A methionine, large and nonpolar, stands out on a helical face otherwise rich in basic and small polar side chains. That face and the arginine-bearing loop beyond it form the binding site considered here, on a helix-turn-helix transcriptional regulator from Actinomycetes. The binder is a nanobody of 122 residues.

Target sequence: MNGLTDREREVLALVGRGMSNEEIARELVLSPATAKTHVSRAMVKLGVRDRAQLVVLAYETALVTPGWSRDG

Starting nanobody: QVQLQESGGGLVQPGGSLRLSCSASGSISSFDILGWYRQALGKQRELVANIFADDGTDYIDSVKGRFTISRDNAKNMVYLQMNSLKPEDTAVYFCNANRISDDPSGRMYEYWGQGTQVTVSS

The two are predicted to dock like this:
């Protein structure tokens, strides 16, 4: 996850869990615009072109694990 | 479709300054990401700076403290103020804009300018 800030990694993990920008904003106590900005920064740094690719990266980098494989 | 056009490039001595401008044919307030990239001869295009919808900015390390990205939504302009220029800053500079769709796909639509040459030499 080269070049991502801690906040951007946090946001990527929440995207990978299926959260919307509004849900992320509430979770992290941010404005919706700021949450979208963090998502946008992650997309640029990771070179992805849609939200689904962010979800894939969140799983591939183990920021998020599938519910069926979670070890509690 | 939004068209982007850069201006302000040119020849400058080391230590000098330039301000690049990027005009957009449509409203830049609709973009989620605005930025500048550069490509030196024989090298890959690289990010220089981004400005986001909340006015947050990011820069690559080699330009931090020397370059400043800004925008003027009323004039549909993006700027790159380049101070303390070095020969290694020599490149074609491209304006870049991205809009992320409102639908659940969150697809990024990307737009590029044609580029403007910046040459730093004594």
């Amino acid at each position: 996850m080269n070049g991502l800030t801690d906040r951007e990694r946090e946001v990527l993990a929440l995207v990978g869990r299926g959260m919307s920008n509004e849900e992320i904003a509430r979770e992290l106590v941010l404005s919706p615009a700021t949450a979208k900005t963090h998502v946008s920064r992650a997309m640029v740094k990771l070179g992805v072109r849609d939200r689904a690719q962010l979800v894939v990266l969140a799983y591939e980098t183990a920021l998020v694990t599938p519910g069926w494989s979670r070890d509690g | 479709q939004v068209q982007l056009q850069e201006s302000g490039g040119g020849l400058v001595q080391p230590g000098g300054s330039l301000r690049l401008s990027c005009s957009a044919s449509g409203s830049i307030s609709s973009f989620d990401i605005l930025g500048w990239y550069r490509q030196a001869l024989g090298k890959q295009r690289e990010l220089v700076a981004n400005i986001f919808a909340d006015d947050g900015t990011d820069y690559i390390d080699s330009v931090k403290g020397r370059f400043t990205i800004s925008r003027d939504n009323a004039k549909n302009m993006v700027y790159l103020q380049m101070n303390s220029l070095k020969p290694e800053d020599t490149a074609v500079y491209f304006c870049n804009a991205n809009r992320i769709s409102d639908d659940p796909s969150g697809r990024m639509y990307e737009y590029w300018g044609q580029g403007t040459q910046v040459t730093v030499s004594s």

All structures and binding effects are computed from modelled interfaces, and none is measured. Residues are numbered sequentially along each chain, without an antibody numbering scheme. Each design is built on, and compared with, the best so far, called the template.

In the starting model, the binder's D32, D58 and E110 form salt bridges with the target's K36, R41 and R49, respectively. The binder's I33, F52, D54, I100 and M108 lie against the helix, the last two reaching the methionine, target M43. The CDR3 backbone also hydrogen-bonds to the backbone of target R49 and R51.

The first design, F52Y in CDR2, is predicted to bind about as tightly as the template. The phenylalanine rests against target R41 and V44, whereas the tyrosine keeps only R41. An aromatic ring can lie along an arginine side chain with or without a hydroxyl, which may explain the tolerance. F52 is retained.

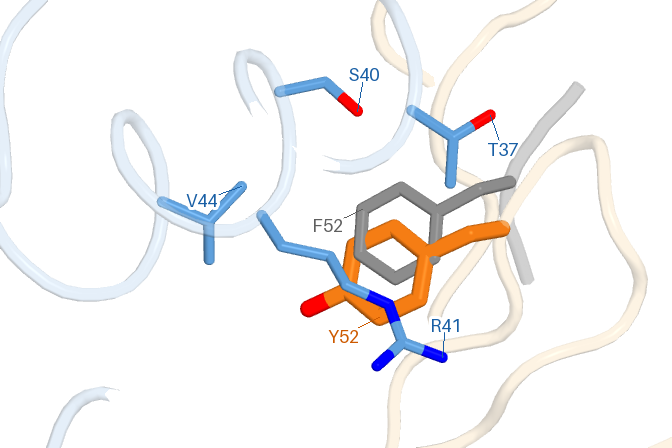
F52Y near target R41 and V44, with the old side chain in gray, the new one in orange and target residues in blue. Only one of the repeated predictions is pictured each time, with dashes for its possible hydrogen bonds; the text goes by what most predictions agree on, which may be fewer bonds.

For S105N/Y109E in CDR3, the predicted effect is negative. S105 meets target R51 through a hydrogen bond between backbones, and Y109 has no consistent target contact. The new design cannot be placed reliably on the target, so neither substitution can be singled out, and both are discarded.

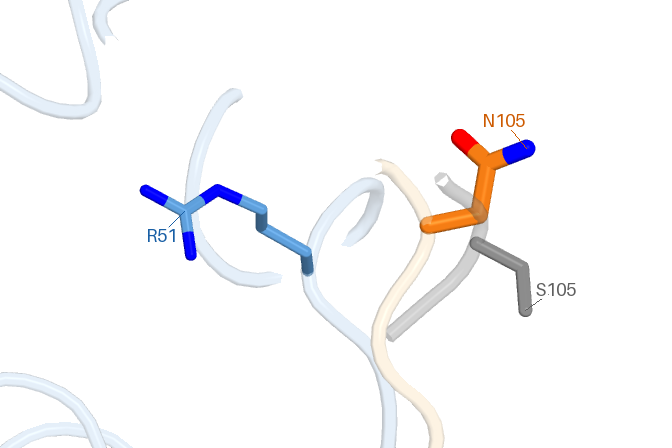
S105N beside target R51.

F52L/E110N is predicted to bind more weakly. It removes both the ring that lies against target R41 and V44 and the CDR3 charge that pairs with target R49. Leucine is hydrophobic but lacks a flat face, and asparagine cannot form a salt bridge. Either could matter, and the modelled pose is too uncertain to distinguish them.

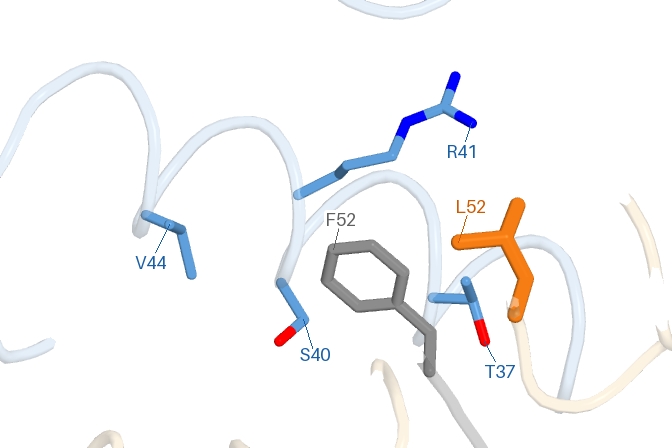
F52L with target T37, S40, R41 and V44.

A predicted loss also follows F52Q/G56Y, both in CDR2. Glutamine puts a flexible polar group in place of the ring against target R41 and V44, while tyrosine adds bulk where glycine only grazes R41. No dependable pose emerges to show whether the missing ring or the added one is responsible.

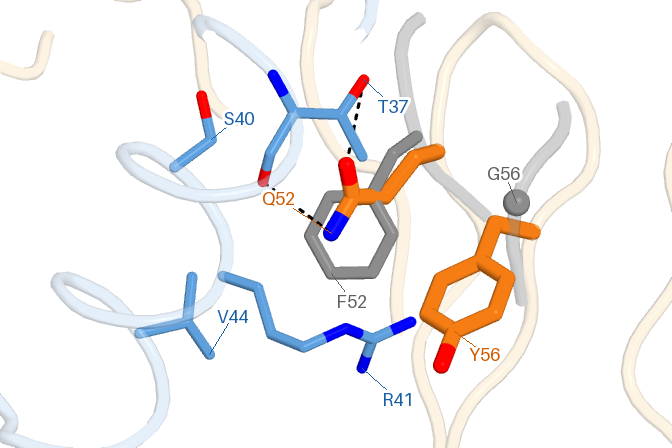
F52Q/G56Y with target T37, S40, R41 and V44.

I33V, in CDR1, leaves predicted binding essentially unchanged. Isoleucine touches target S40 and V44, and valine, one carbon smaller, keeps only V44. The position appears to tolerate slight trimming of a branched hydrophobic side chain, but the template stays as it is.

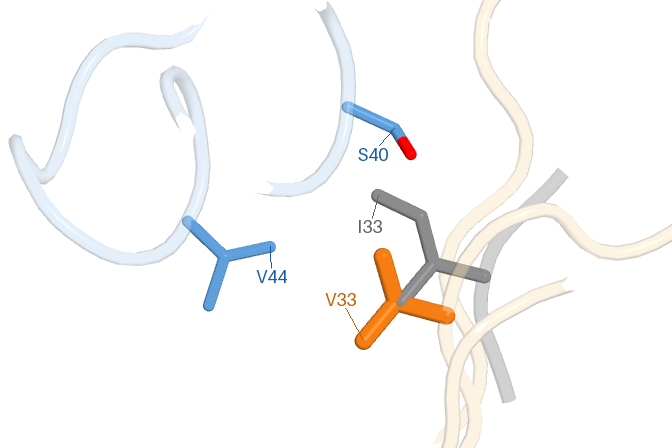
I33V beside target S40 and V44.

D32K, also in CDR1, is computed to be strongly unfavorable. The aspartate forms a salt bridge with target K36, and the lysine design has no well-defined binding arrangement. Reversing the charge probably turns attraction into repulsion on an already basic surface.

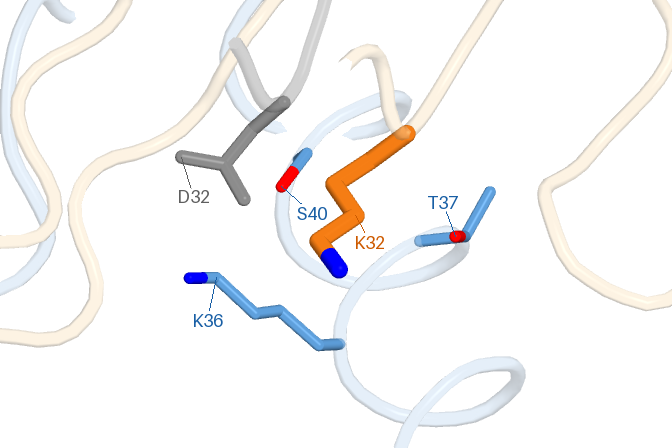
D32K with target K36, T37 and S40.

D32G is predicted to destabilize the complex too, though less severely, and its placement is again uncertain. Glycine gives up the salt bridge to target K36 without introducing a positive charge. The result suggests that the aspartate contributes in its own right, although added loop flexibility may play a part. D32 remains in the template.

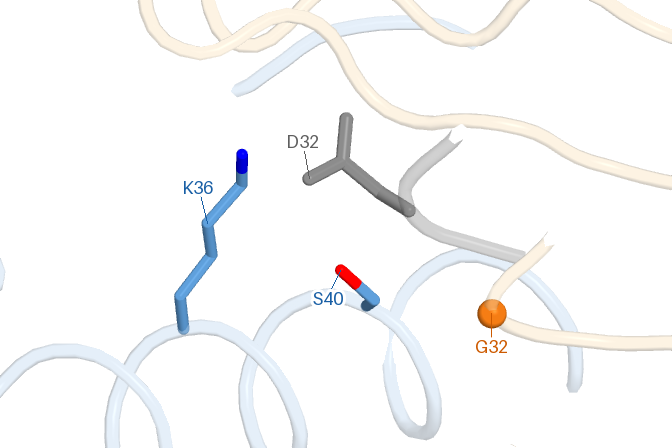
D32G near target K36 and S40.

The CDR3 pair R107Y/E110Y gives a predicted loss. R107 only brushes target R49 and D50, while E110 pairs with R49. Tyrosines can stack against arginine, but no reliable pose shows them doing so here. The missing salt bridge is a possible cause, inseparable from the change at position 107.

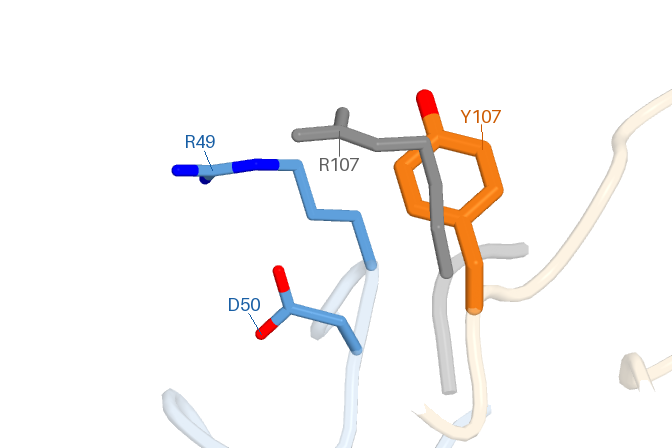
R107Y next to target R49 and D50.

With G106P, the nanobody is predicted to bind more weakly and has no clear position on the target. The CDR3 glycine makes only glancing contact with target M43, R49, D50 and R51, but it lies between S105 and M108, whose backbones bond to the target. Proline restricts the main chain and lacks an amide hydrogen, so it may disturb that pairing. The glycine is kept.

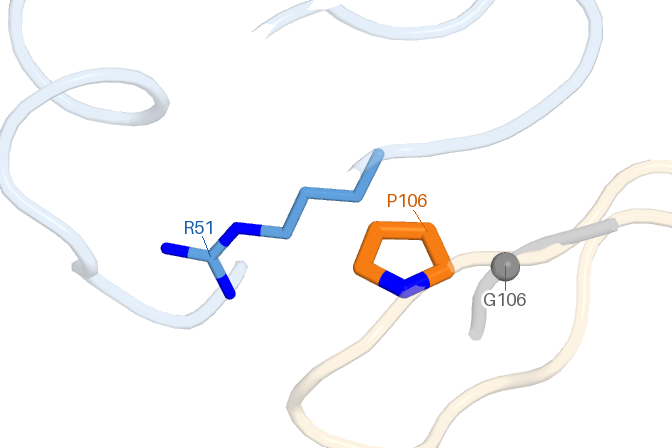
G106P beside target R51.

D54Y/T57L, in CDR2, brings a predicted gain. D54 sits against target T37, whereas Y54 only skims target A33 and T34. T57 has marginal contact with target R41, and L57 has no persistent partner. These local contacts do not explain the gain, but others change: binder D32 now touches and hydrogen-bonds to target S40, and binder I33 exchanges target V44 for R41. The nanobody may be seated slightly differently, although neither substitution can be credited alone. This design becomes the template.

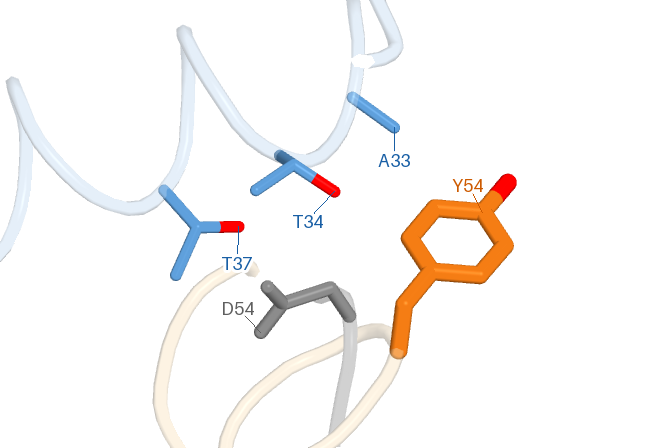
D54Y with target A33, T34 and T37.

On this background, N98K/S105D in CDR3 is computed to be unfavorable. K98 reaches target V44, which the asparagine scarcely meets, and D105 preserves the backbone bond to target R51. Binder F52 gains contact with target S40, and binder D102 gains a salt bridge to target K36. However, binder D32 loses its close fit against K36 and S40, including the hydrogen bond to S40. That loss may outweigh the additions, and the pair is not carried forward.

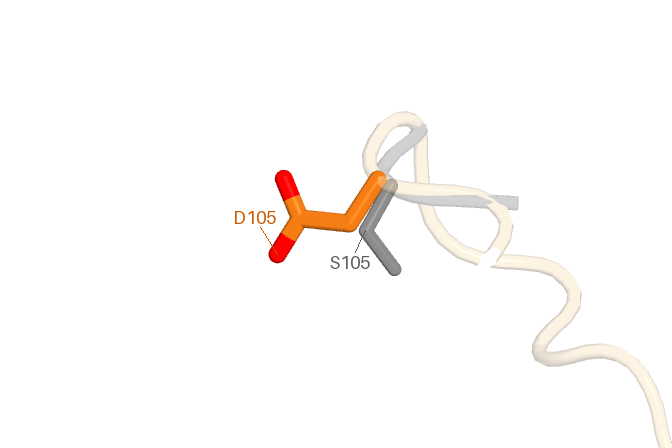
S105D, with no target residue close enough to be drawn.

I100H, in CDR3, is predicted to stabilize the complex. In the template, isoleucine lies against target K36, V39, S40 and M43 and hydrogen-bonds to K36 through the backbone. Histidine preserves all of this and adds hydrogen bonds to target N21 and S40, while binder G106 gains a backbone bond with target R51. The imidazole ring seems suited to a partly polar recess, since it can cover nonpolar surface and satisfy polar neighbors at once. H100 joins Y54 and L57 in the template.

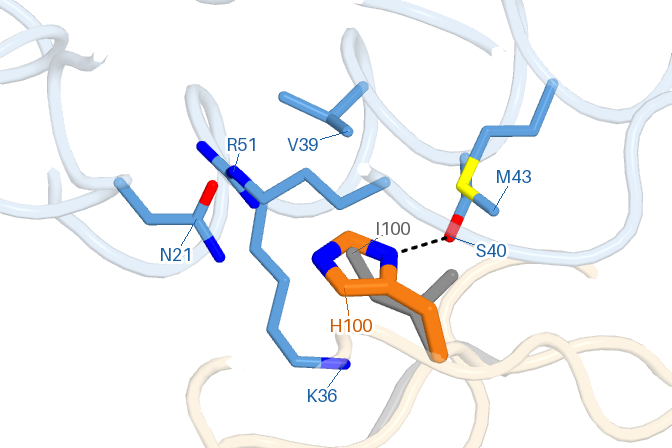
I100H among target N21, K36, V39, S40, M43 and R51.

The predicted effect of D32E/Y54H, spanning CDR1 and CDR2, is strongly negative. In the current template, D32 nestles against target K36, T37 and S40, keeping its salt bridge and hydrogen bond. Y54 now lies on target T34, T37 and H38 and hydrogen-bonds to target R41. Glutamate lengthens the acidic side chain and histidine shortens the aromatic one, so both sets of contacts may suffer, but the resulting pose is too uncertain to tell.

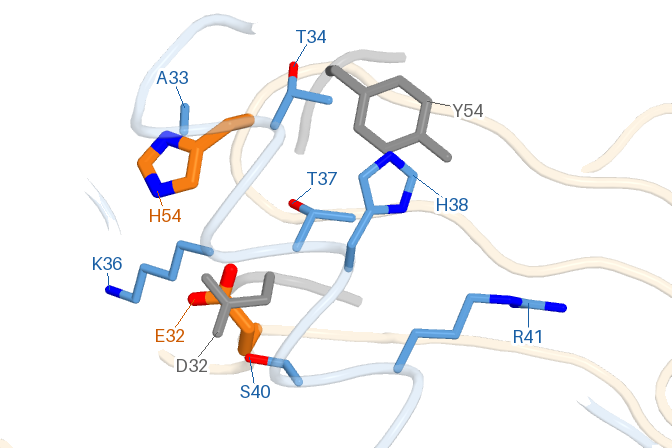
D32E/Y54H with target T34, K36, T37, H38, S40 and R41.

D32E/E110L likewise gives a large predicted loss and no trustworthy pose. E110 no longer has a steady target partner in this template, which points toward D32E, the substitution shared with the preceding design, although it is never tested alone. Charge alone is probably insufficient at position 32: the shorter aspartate may be needed to engage target K36 and S40 together.

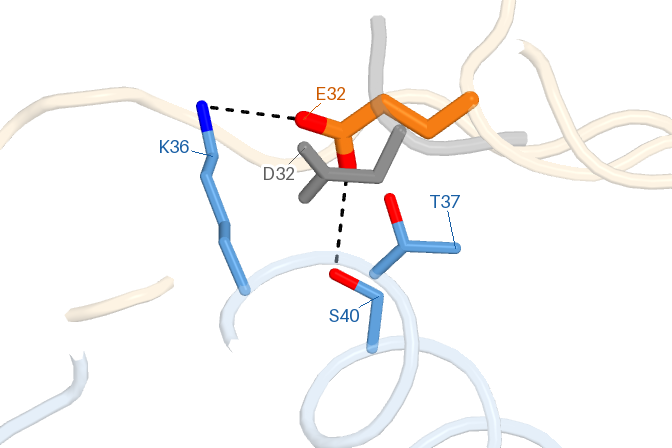
D32E with target K36, T37 and S40.

H100Q/E110Y, both in CDR3, is predicted to bind more weakly. Glutamine keeps the hydrogen bonds to target N21, S40 and K36, and adds bonds to target R51 and the K36 backbone. Y110 bonds to the backbone of target V48, and binder D102 pairs with K36. Yet position 100 no longer fits closely against target V39 and S40, binder N98 leaves target V44, and binder G106 loses its backbone bond to R51. Extra polar contacts may not compensate for the fit of the ring, though the tyrosine could share responsibility. H100 and E110 stay.

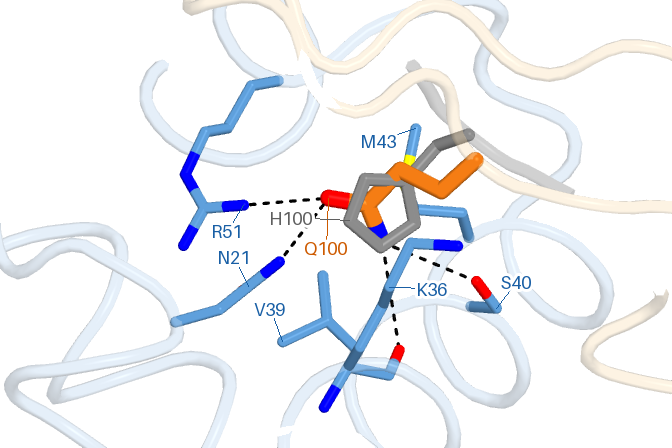
H100Q among target N21, K36, V39, S40, M43 and R51.

F52E is predicted to destabilize the complex greatly. The template's phenylalanine lies against target T37 and R41. Rather than pairing with that arginine, the glutamate appears in a different binding pose, where it forms a salt bridge with target R7, touches target T34 and H38, and hydrogen-bonds to H38. Since only tyrosine is tolerated among the replacements tried, an aromatic ring at this position probably helps set the nanobody's orientation.

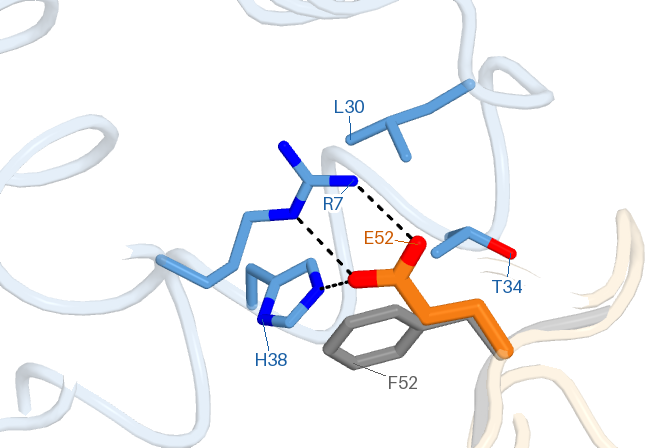
F52E near target R7, L30, T34 and H38, with the old binder laid onto the new pose.

N98M, in CDR3, is computed to be highly unfavorable. Asparagine rests against target V44 in the template, while the more hydrophobic methionine hardly reaches it. Binder D58 and D102 gain salt bridges with target R41 and K36, respectively, but binder D32 loses its close fit against target K36 and T37 and its hydrogen bond to target S40. The lysine-containing design shows a similar pattern, suggesting that a long side chain at position 98 unsettles D32 indirectly. The asparagine is retained.

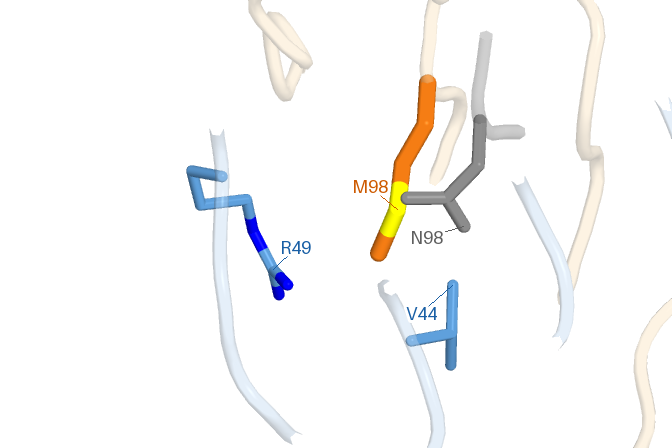
N98M near target V44 and R49.

The best design overall is D54Y/T57L/I100H. It is predicted to bind much more tightly than the starting nanobody, and its modelled interface is moderately confident.

Final sequence: QVQLQESGGGLVQPGGSLRLSCSASGSISSFDILGWYRQALGKQRELVANIFAYDGLDYIDSVKGRFTISRDNAKNMVYLQMNSLKPEDTAVYFCNANRHSDDPSGRMYEYWGQGTQVTVSS

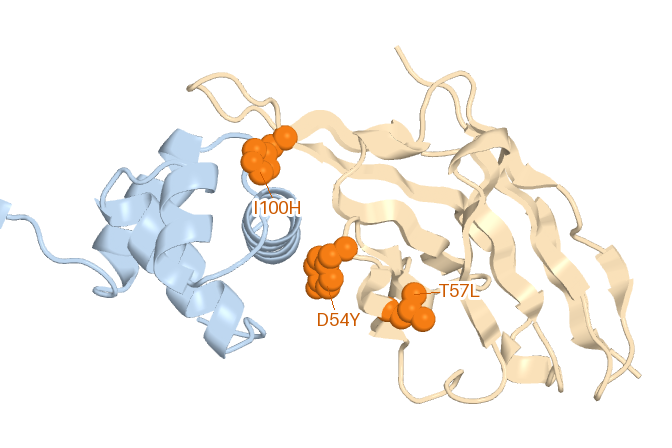
The whole final complex, with the target in pale blue, the binder in pale orange and side chains that differ from the start as orange spheres.

For this target, the predictions favor a close fit along the helix from T34 to V44. The binder is best served by aspartate at position 32, engaging target K36 and S40, and histidine at 100, covering target V39 and M43 while bonding to N21 and S40. An aromatic ring at binder position 52 and a branched hydrophobic residue at 33 suit the surface around target R41. Tyrosine at binder position 54 lies over target T34, T37 and H38, though its predicted benefit is seen only together with L57. A compact asparagine at binder position 98 meets target V44, and the binder's S105, G106 and M108 pair with the backbone of target R49 and R51, with M108 also covering M43.

The predictions disfavor reversing, removing or probably even lengthening the acid at binder position 32, as well as a nonaromatic residue at 52, a long side chain at 98 and proline at 106. Despite the basic character of the site, added salt bridges are not enough for a predicted gain when they come at the expense of the fit around D32 and H100.